# Recognition of UPF0125 protein CFH44_00792 by an antibody Fv

The starting design was an antibody Fv directed at UPF0125 protein CFH44_00792 from a Pseudomonadota bacterium.

Target sequence: MTNQDFYNVQVVYALKDTQTVIELQVKPGTTILKAIESSGIKSKHPEIDLENLSVGIFAKLKTPETELQDGDRVEIYRELLVTKKVTKTNSLKVEI

Starting design: VH: QVQLQESGAELVRPGASVKLSCKASGYTFTNYAINWVKQRPGQGLEWIGNIKPLIGTTNYNQKFKDKATLTVDKSSNTAYIQLSSPTSEDSAVYYCTRREGQIRYWGQGTTLTVSA VL: DIQLTQSPALMSASPGEKVTMTCSASSSAILEYWYQQKPRSSPKPWIYLTSKLASGVPARFSGSGSGTSYSLTISSMEAEDAATYYCQQVGPSSSTFGGGTKLELK

Modelled complex:
Amino acid sequence: MTNQDFYNVQVVYALKDTQTVIELQVKPGTTILKAIESSGIKSKHPEIDLENLSVGIFAKLKTPETELQDGDRVEIYRELLVTKKVTKTNSLKVEI
Amino acid sequence: QVQLQESGAELVRPGASVKLSCKASGYTFTNYAINWVKQRPGQGLEWIGNIKPLIGTTNYNQKFKDKATLTVDKSSNTAYIQLSSPTSEDSAVYYCTRREGQIRYWGQGTTLTVSA
Amino acid sequence: DIQLTQSPALMSASPGEKVTMTCSASSSAILEYWYQQKPRSSPKPWIYLTSKLASGVPARFSGSGSGTSYSLTISSMEAEDAATYYCQQVGPSSSTFGGGTKLELK
Repeated sequence: MTNQDFYNVQVVYALKDTQTVIELQVKPGTTILKAIESSGIKSKHPEIDLENLSVGIFAKLKTPETELQDGDRVEIYRELLVTKKVTKTNSLKVEI
Repeated sequence: QVQLQESGAELVRPGASVKLSCKASGYTFTNYAINWVKQRPGQGLEWIGNIKPLIGTTNYNQKFKDKATLTVDKSSNTAYIQLSSPTSEDSAVYYCTRREGQIRYWGQGTTLTVSA
Repeated sequence: DIQLTQSPALMSASPGEKVTMTCSASSSAILEYWYQQKPRSSPKPWIYLTSKLASGVPARFSGSGSGTSYSLTISSMEAEDAATYYCQQVGPSSSTFGGGTKLELK
């Protein structure tokens, strides 16, 4: 097995009608937080609140300090996801 | 309505550790980071650090890493800053603040005076 | 570690004058906030996301900029605008304030 010097990851931010997907290479040990910073996604979407990030990998909530693996898809959620689930029958947008 | 109520003014001797508080109300305390900001008399604002109350994760300005300790008490919705070995350089107003979306809420500030 | 440099540190303006102050970043950053602060008061959010006025801020205020260069402008000075103004950048694990611009009524 060849050693990988870099992982290929995605940073994704979805709006109602669009999404931004940024592909980048990161070193092993890179965190979600560092990948978001390195991606420049905040520059394209200045409203992203870096103080209160709600993030995940493949639709599972993670802390921003989580280390990435090769192929990870980092997802930045628009709203703060708390522990309680939102039911499928509620079509209303969940906001803070 | 969101409120950040800070503790009252403090006068301490050099070296006597001090702990300032910021009691939060009107929102879910564990959902938002609490930031601490220092302002010396007639000086600008300095970010000290923040704490995420859910699990106690902290980030510090390196200038303050050996001076300040940030903690929370989730049962009382209160954030704390403890200053070790205070000197006259620590005499300042200390603010707590949090962000929700684009709105930022500030406490009223606590004046700390470290006697000469 | 982004450094913010505000200029000038101190300025004066007469009622009706146009006022412009700047905030320069050491590297490209989004300027998250401008604050107005009066003596014995906490800072008040004044402008957010570079150019959007906070609630209750008079329309004579504006913010602009991108990259490393940002400004706050008052189209026509009023006595109540005398205050110190701070800019702030917010990163994922740190934050920086500018040194402030004190605006006095002449």

All structures were computer models, and effects on binding were predicted from them rather than measured. Numbering runs sequentially along each chain, and antibody residues are marked heavy or light.

The Fv sat over an acidic target loop. Heavy Arg99 formed salt bridges with target Asp49 and Glu51, and heavy Arg104 and Asn35 also engaged that glutamate. Heavy Lys52 paired with target Glu65, and light Glu32 with target Lys42. Light Pro92 rested against a helical patch around target Leu33.

## Round 1: heavy K52R

Heavy Lys52, the CDR-H2 partner of target Glu65, was replaced by arginine. The variant was predicted to perform better than the starting design and became the running best. Arginine kept the salt bridge and reached target Pro64, while heavy Thr57 settled against target Glu65. The broader guanidinium group probably added packing without sacrificing charge.

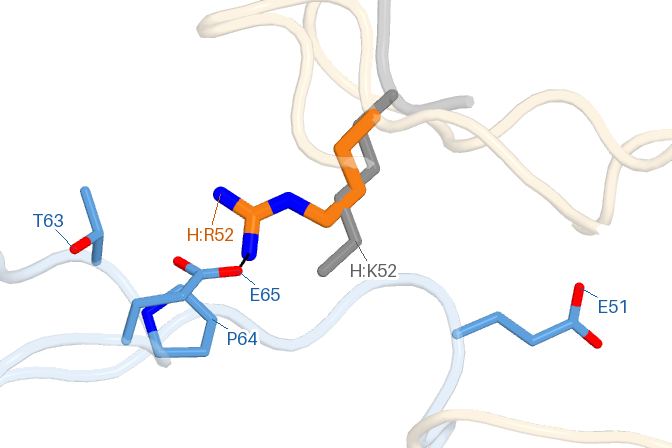
Heavy K52R, with the old side chain gray, the new one orange, and target residues including Pro64 and Glu65 blue. Only one of the repeated predictions is pictured each time, with dashes for its possible hydrogen bonds; the text follows the consensus of the predictions, so the two can differ.

## Round 2: heavy N31D

Heavy Asn31 in CDR-H1, which now lay against target Val82, became aspartate. The computed binding call was a loss, and asparagine stayed. Aspartate gave up that contact and only grazed target Asn52. A negative charge may also have been unwelcome near so acidic a surface.

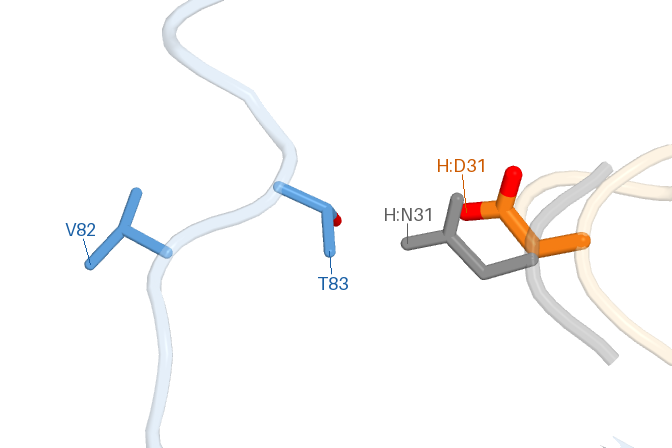
Heavy N31D beside target Val82 and Thr83.

## Round 3: heavy R52I + R99K + E100H

These replacements altered heavy Arg52, on target Pro64 and Glu65; heavy Arg99, on the acidic loop; and heavy Glu100, which had no stable partner. The edited Fv was predicted to bind far less strongly and was dropped. It could not be placed reliably on the target. Losing both arginines was a plausible cause, but the individual effects could not be separated.

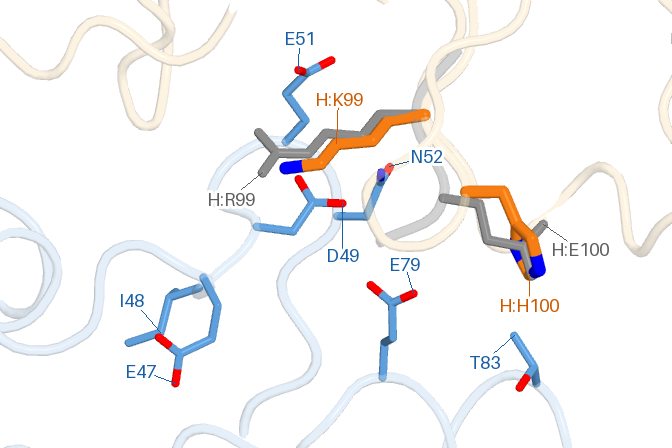
Heavy R99K and E100H overlaid on the earlier pose, near target Asp49, Glu51 and Asn52.

## Round 4: light P92I

Light Pro92 in CDR-L3, touching target Leu33, Glu37 and Leu50, became isoleucine. The variant was predicted to perform on par with the running best and was not adopted. Isoleucine met the same residues, suggesting that either nonpolar side chain could cover this patch.

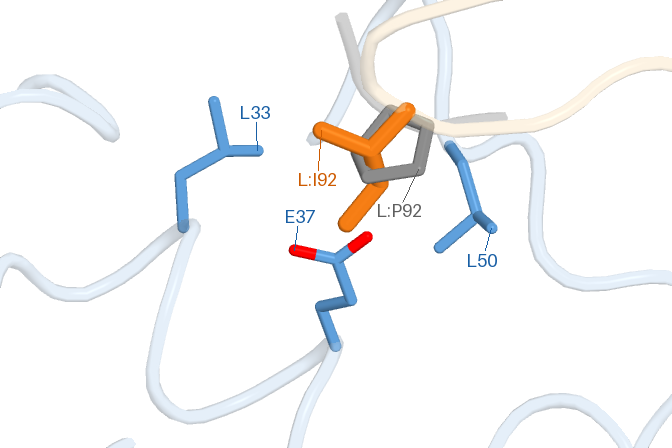
Light P92I with target Leu33, Glu37 and Leu50.

## Round 5: heavy Y32T

Heavy Tyr32, resting against target Asn52, was exchanged for threonine. The prediction was a large loss of binding, so tyrosine remained. No dependable binding arrangement emerged. A small, branched side chain probably could not replace the broad surface of the ring.

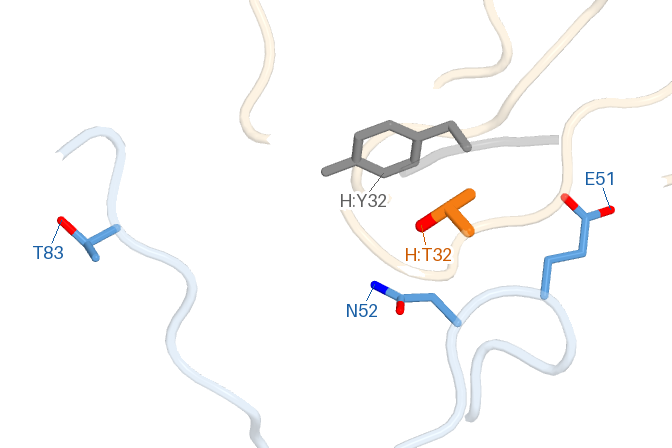
Heavy Y32T near target Glu51, Asn52 and Thr83.

## Round 6: heavy Y32D + light E32A + light P92M

This round changed heavy Tyr32 at target Asn52, light Glu32 at target Lys42, and light Pro92 on the helical patch. Binding was expected to be much weaker, and the running best stood. The models settled on no clear placement. Removing a ring and a salt bridge together may have been too costly, though no single replacement could be blamed.

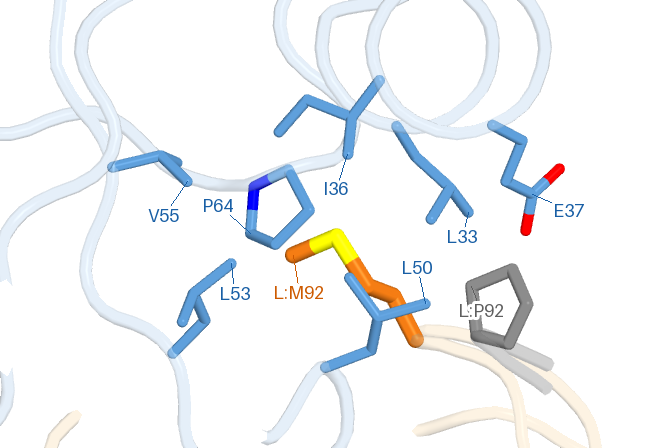
Light P92M among target Leu33, Ile36, Glu37 and Leu50.

## Round 7: heavy R52Y

Tyrosine replaced heavy Arg52, which contacted target Pro64 and Glu65. The variant was predicted to perform far worse than the running best and was discarded. Its position on the target was uncertain. Tyrosine offered bulk but no positive charge, which apparently mattered opposite the glutamate.

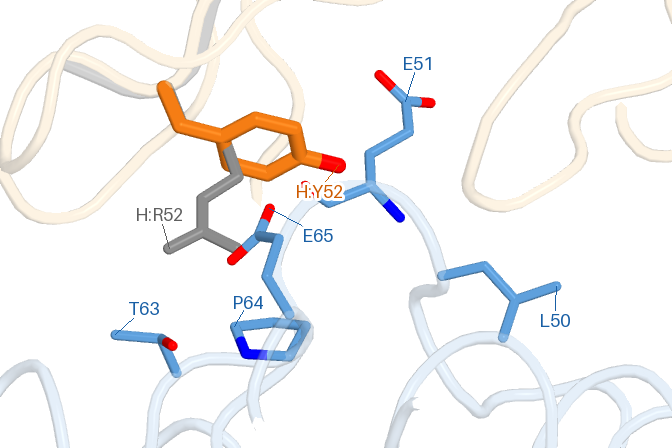
Heavy R52Y overlaid on the earlier pose, near target Thr63, Pro64 and Glu65.

## Round 8: heavy Y32I

Heavy Tyr32, the neighbour of target Asn52, became isoleucine. The computed call was a loss, and tyrosine was retained. Isoleucine still touched that asparagine, but the Fv shifted: heavy Arg52 lost its bridge to target Glu65, and heavy Arg99 its packing against target Glu51. The ring therefore seemed to help orient the whole Fv.

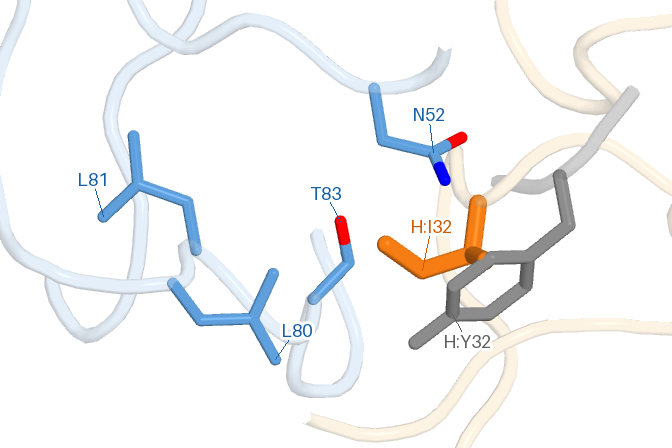
Heavy Y32I with target Asn52, Leu80 and Leu81.

## Round 9: heavy R99L

Leucine replaced heavy Arg99 in CDR-H3, which bridged target Asp49 and Glu51 but also lay near the like charge of target Lys42. The Fv was predicted to bind far less strongly, and arginine stayed. No convincing complex formed. Any relief from repulsion was probably outweighed by the missing salt bridges.

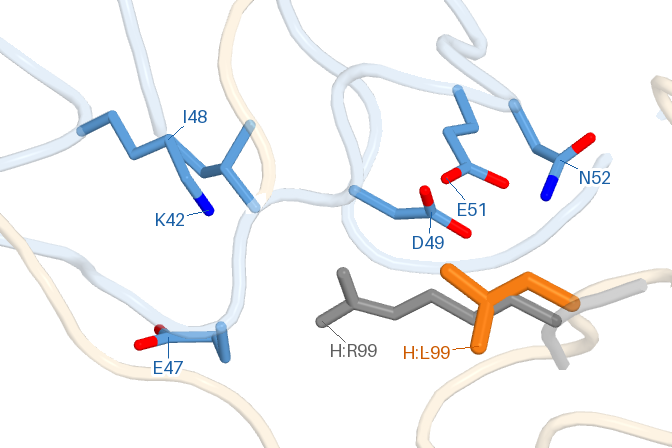
Heavy R99L near target Lys42, Asp49 and Glu51.

## Round 10: heavy R52T

Heavy Arg52, still against target Pro64 and Glu65, was shortened to threonine. In the models, the variant performed far worse than the running best and was set aside. It had no well-defined placement. Threonine presumably lacked both the reach and the charge to pair with the glutamate.

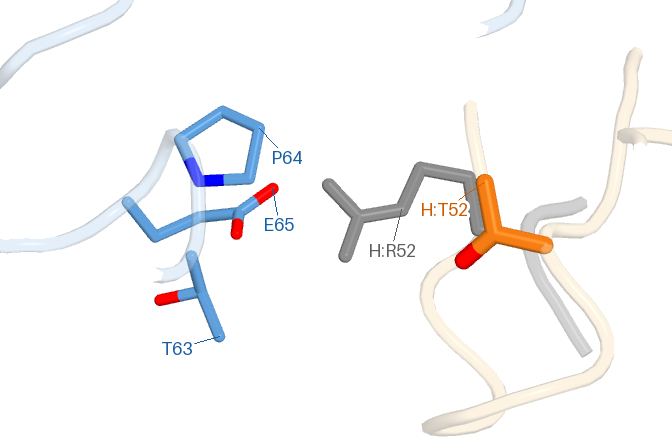
Heavy R52T beside target Thr63, Pro64 and Glu65.

## Round 11: heavy G101K + light P92I + light S93F

Heavy Gly101 had only brushed target Asp49, light Pro92 covered the helical patch, and light Ser93 had no consistent contact. The predicted binding call for replacing all three was a gain, and the combination became the running best.

Light Ile92 extended its contacts to target Ile36, and light Phe93 lay across target Leu33, Lys34 and Glu37. Heavy Lys101 still only brushed the aspartate. Elsewhere, heavy Ile55 met target Glu65 and light Ile30 met target Pro46. Fuller burial of the helix was a likely contributor. Because light P92I alone had been neutral, the gain seemed to need at least one companion replacement.

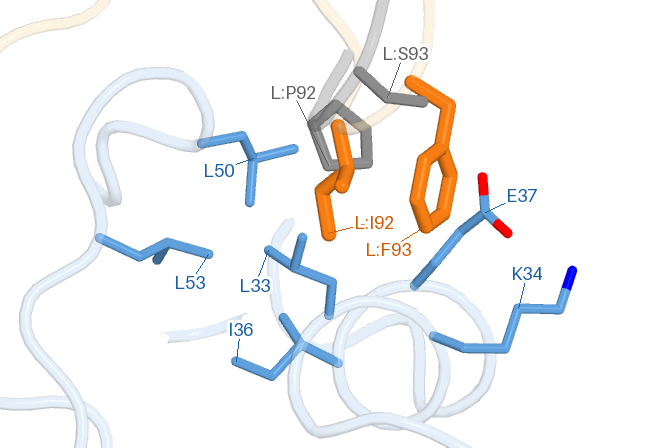
Light P92I and S93F with target Leu33, Lys34, Ile36 and Glu37.

## Round 12: heavy R99V

Heavy Arg99, paired with target Asp49 and Glu51, became valine. Much weaker binding was predicted, and the replacement was rejected. Valine kept a backbone hydrogen bond to target Asn52 and contact with target Glu51, but both salt bridges vanished, along with some peripheral packing. As with leucine, a nonpolar side chain apparently could not substitute for charge pairing.

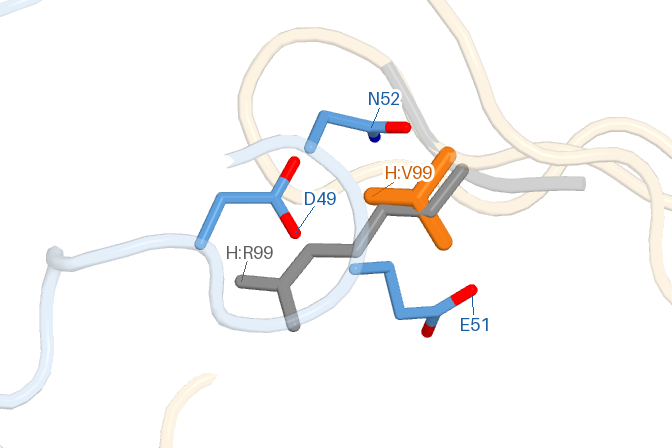
Heavy R99V with target Asp49, Glu51 and Asn52.

## Round 13: light I92M

Methionine replaced light Ile92, which sat among target Leu33, Ile36, Glu37 and Leu50. The variant was predicted to perform far worse than the running best, so isoleucine stayed. Methionine kept all those neighbours and added target Leu53, so the contacts did not explain the result. Ordering its flexible chain may have carried a cost.

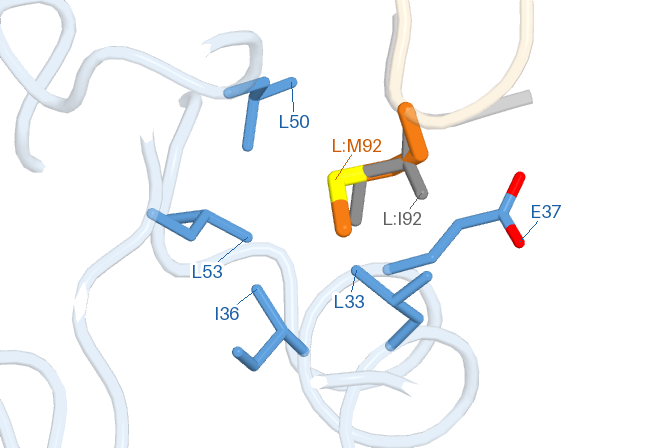
Light I92M among target Leu33, Ile36, Leu50 and Leu53.

## Round 14: light E32I

Light Glu32 in CDR-L1, the salt-bridge partner of target Lys42, became isoleucine. The computed call was a large loss, leaving the running best unchanged. No trustworthy binding geometry was found, probably because the lysine had lost its countercharge.

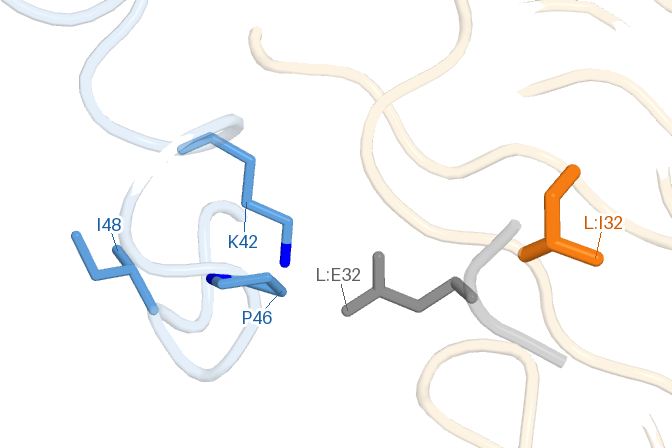
Light E32I overlaid on the earlier pose, near target Lys42, Pro46 and Ile48.

## Round 15: light I30N

Light Ile30, lying against target Lys42, Ser43 and Pro46, was replaced by asparagine. The edited Fv was predicted to bind more strongly and was carried forward. Asparagine only skimmed the lysine and serine, so contacts alone did not account for the gain. A polar side chain may have better suited this largely polar edge.

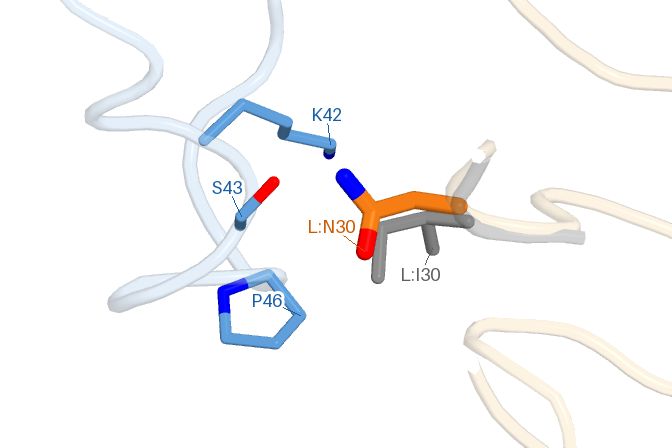
Light I30N beside target Lys42, Ser43 and Pro46.

## Round 16: light E32D

Light Glu32, paired with target Lys42, was shortened to aspartate. The variant was predicted to perform better than the running best and replaced it. The salt bridge survived, and new backbone hydrogen bonds joined light Asn30 and Val90 to target Lys42, and heavy Lys101 to target Asp49. Heavy Arg99 no longer lay close to the target lysine. The shorter acid probably held that lysine in a more favorable position.

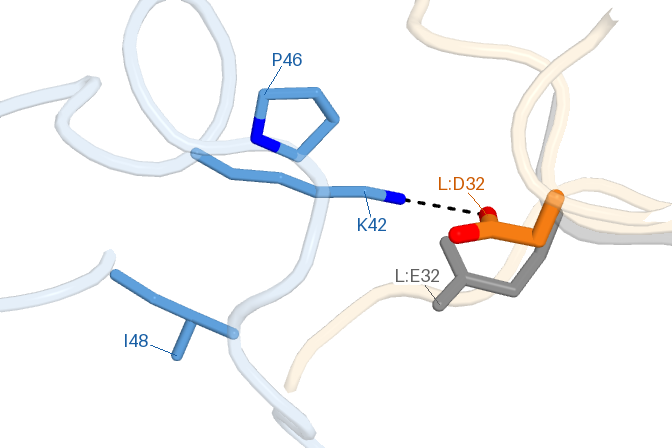
Light E32D with target Lys42, Pro46 and Ile48.

## The resulting design

The best design overall carried heavy K52R + G101K and light I30N + E32D + P92I + S93F. It was predicted to bind far better than the start, with a confidently modelled interface.

Final design: VH: QVQLQESGAELVRPGASVKLSCKASGYTFTNYAINWVKQRPGQGLEWIGNIRPLIGTTNYNQKFKDKATLTVDKSSNTAYIQLSSPTSEDSAVYYCTRREKQIRYWGQGTTLTVSA VL: DIQLTQSPALMSASPGEKVTMTCSASSSANLDYWYQQKPRSSPKPWIYLTSKLASGVPARFSGSGSGTSYSLTISSMEAEDAATYYCQQVGIFSSTFGGGTKLELK

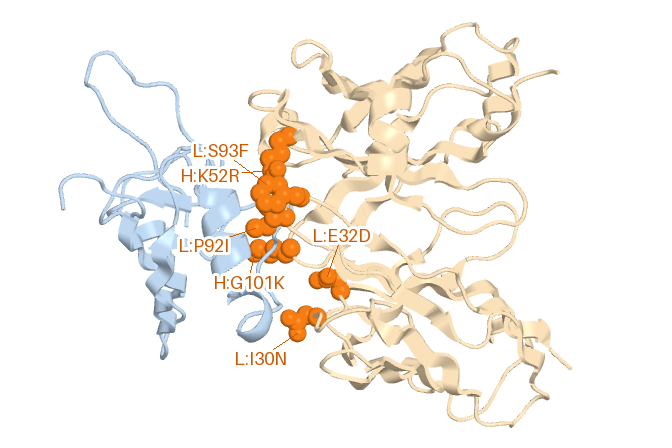
The whole final complex, with the target pale blue, the Fv pale orange, and side chains that differ from the start as orange spheres.

## What this target wants from a binder

The predictions favored positive charge over target Asp49 and Glu51, supplied by heavy Arg99 with support from heavy Arg104. Heavy Lys101 also paired with target Glu79 in the final model. Arginine was the best residue tried at heavy 52, although its bridge was absent from that model, where heavy Ile55 and Thr57 engaged target Glu65.

Around target Lys42, the models preferred an acid at light 32, aspartate over glutamate, with asparagine at light 30. For packing, they favored tyrosine at heavy 32 and a combination that placed light Ile92 and Phe93 on the helical patch.

The predictions argued against uncharged residues at heavy 52, heavy 99 or light 32, smaller side chains at heavy 32, aspartate at heavy 31, and methionine at light 92.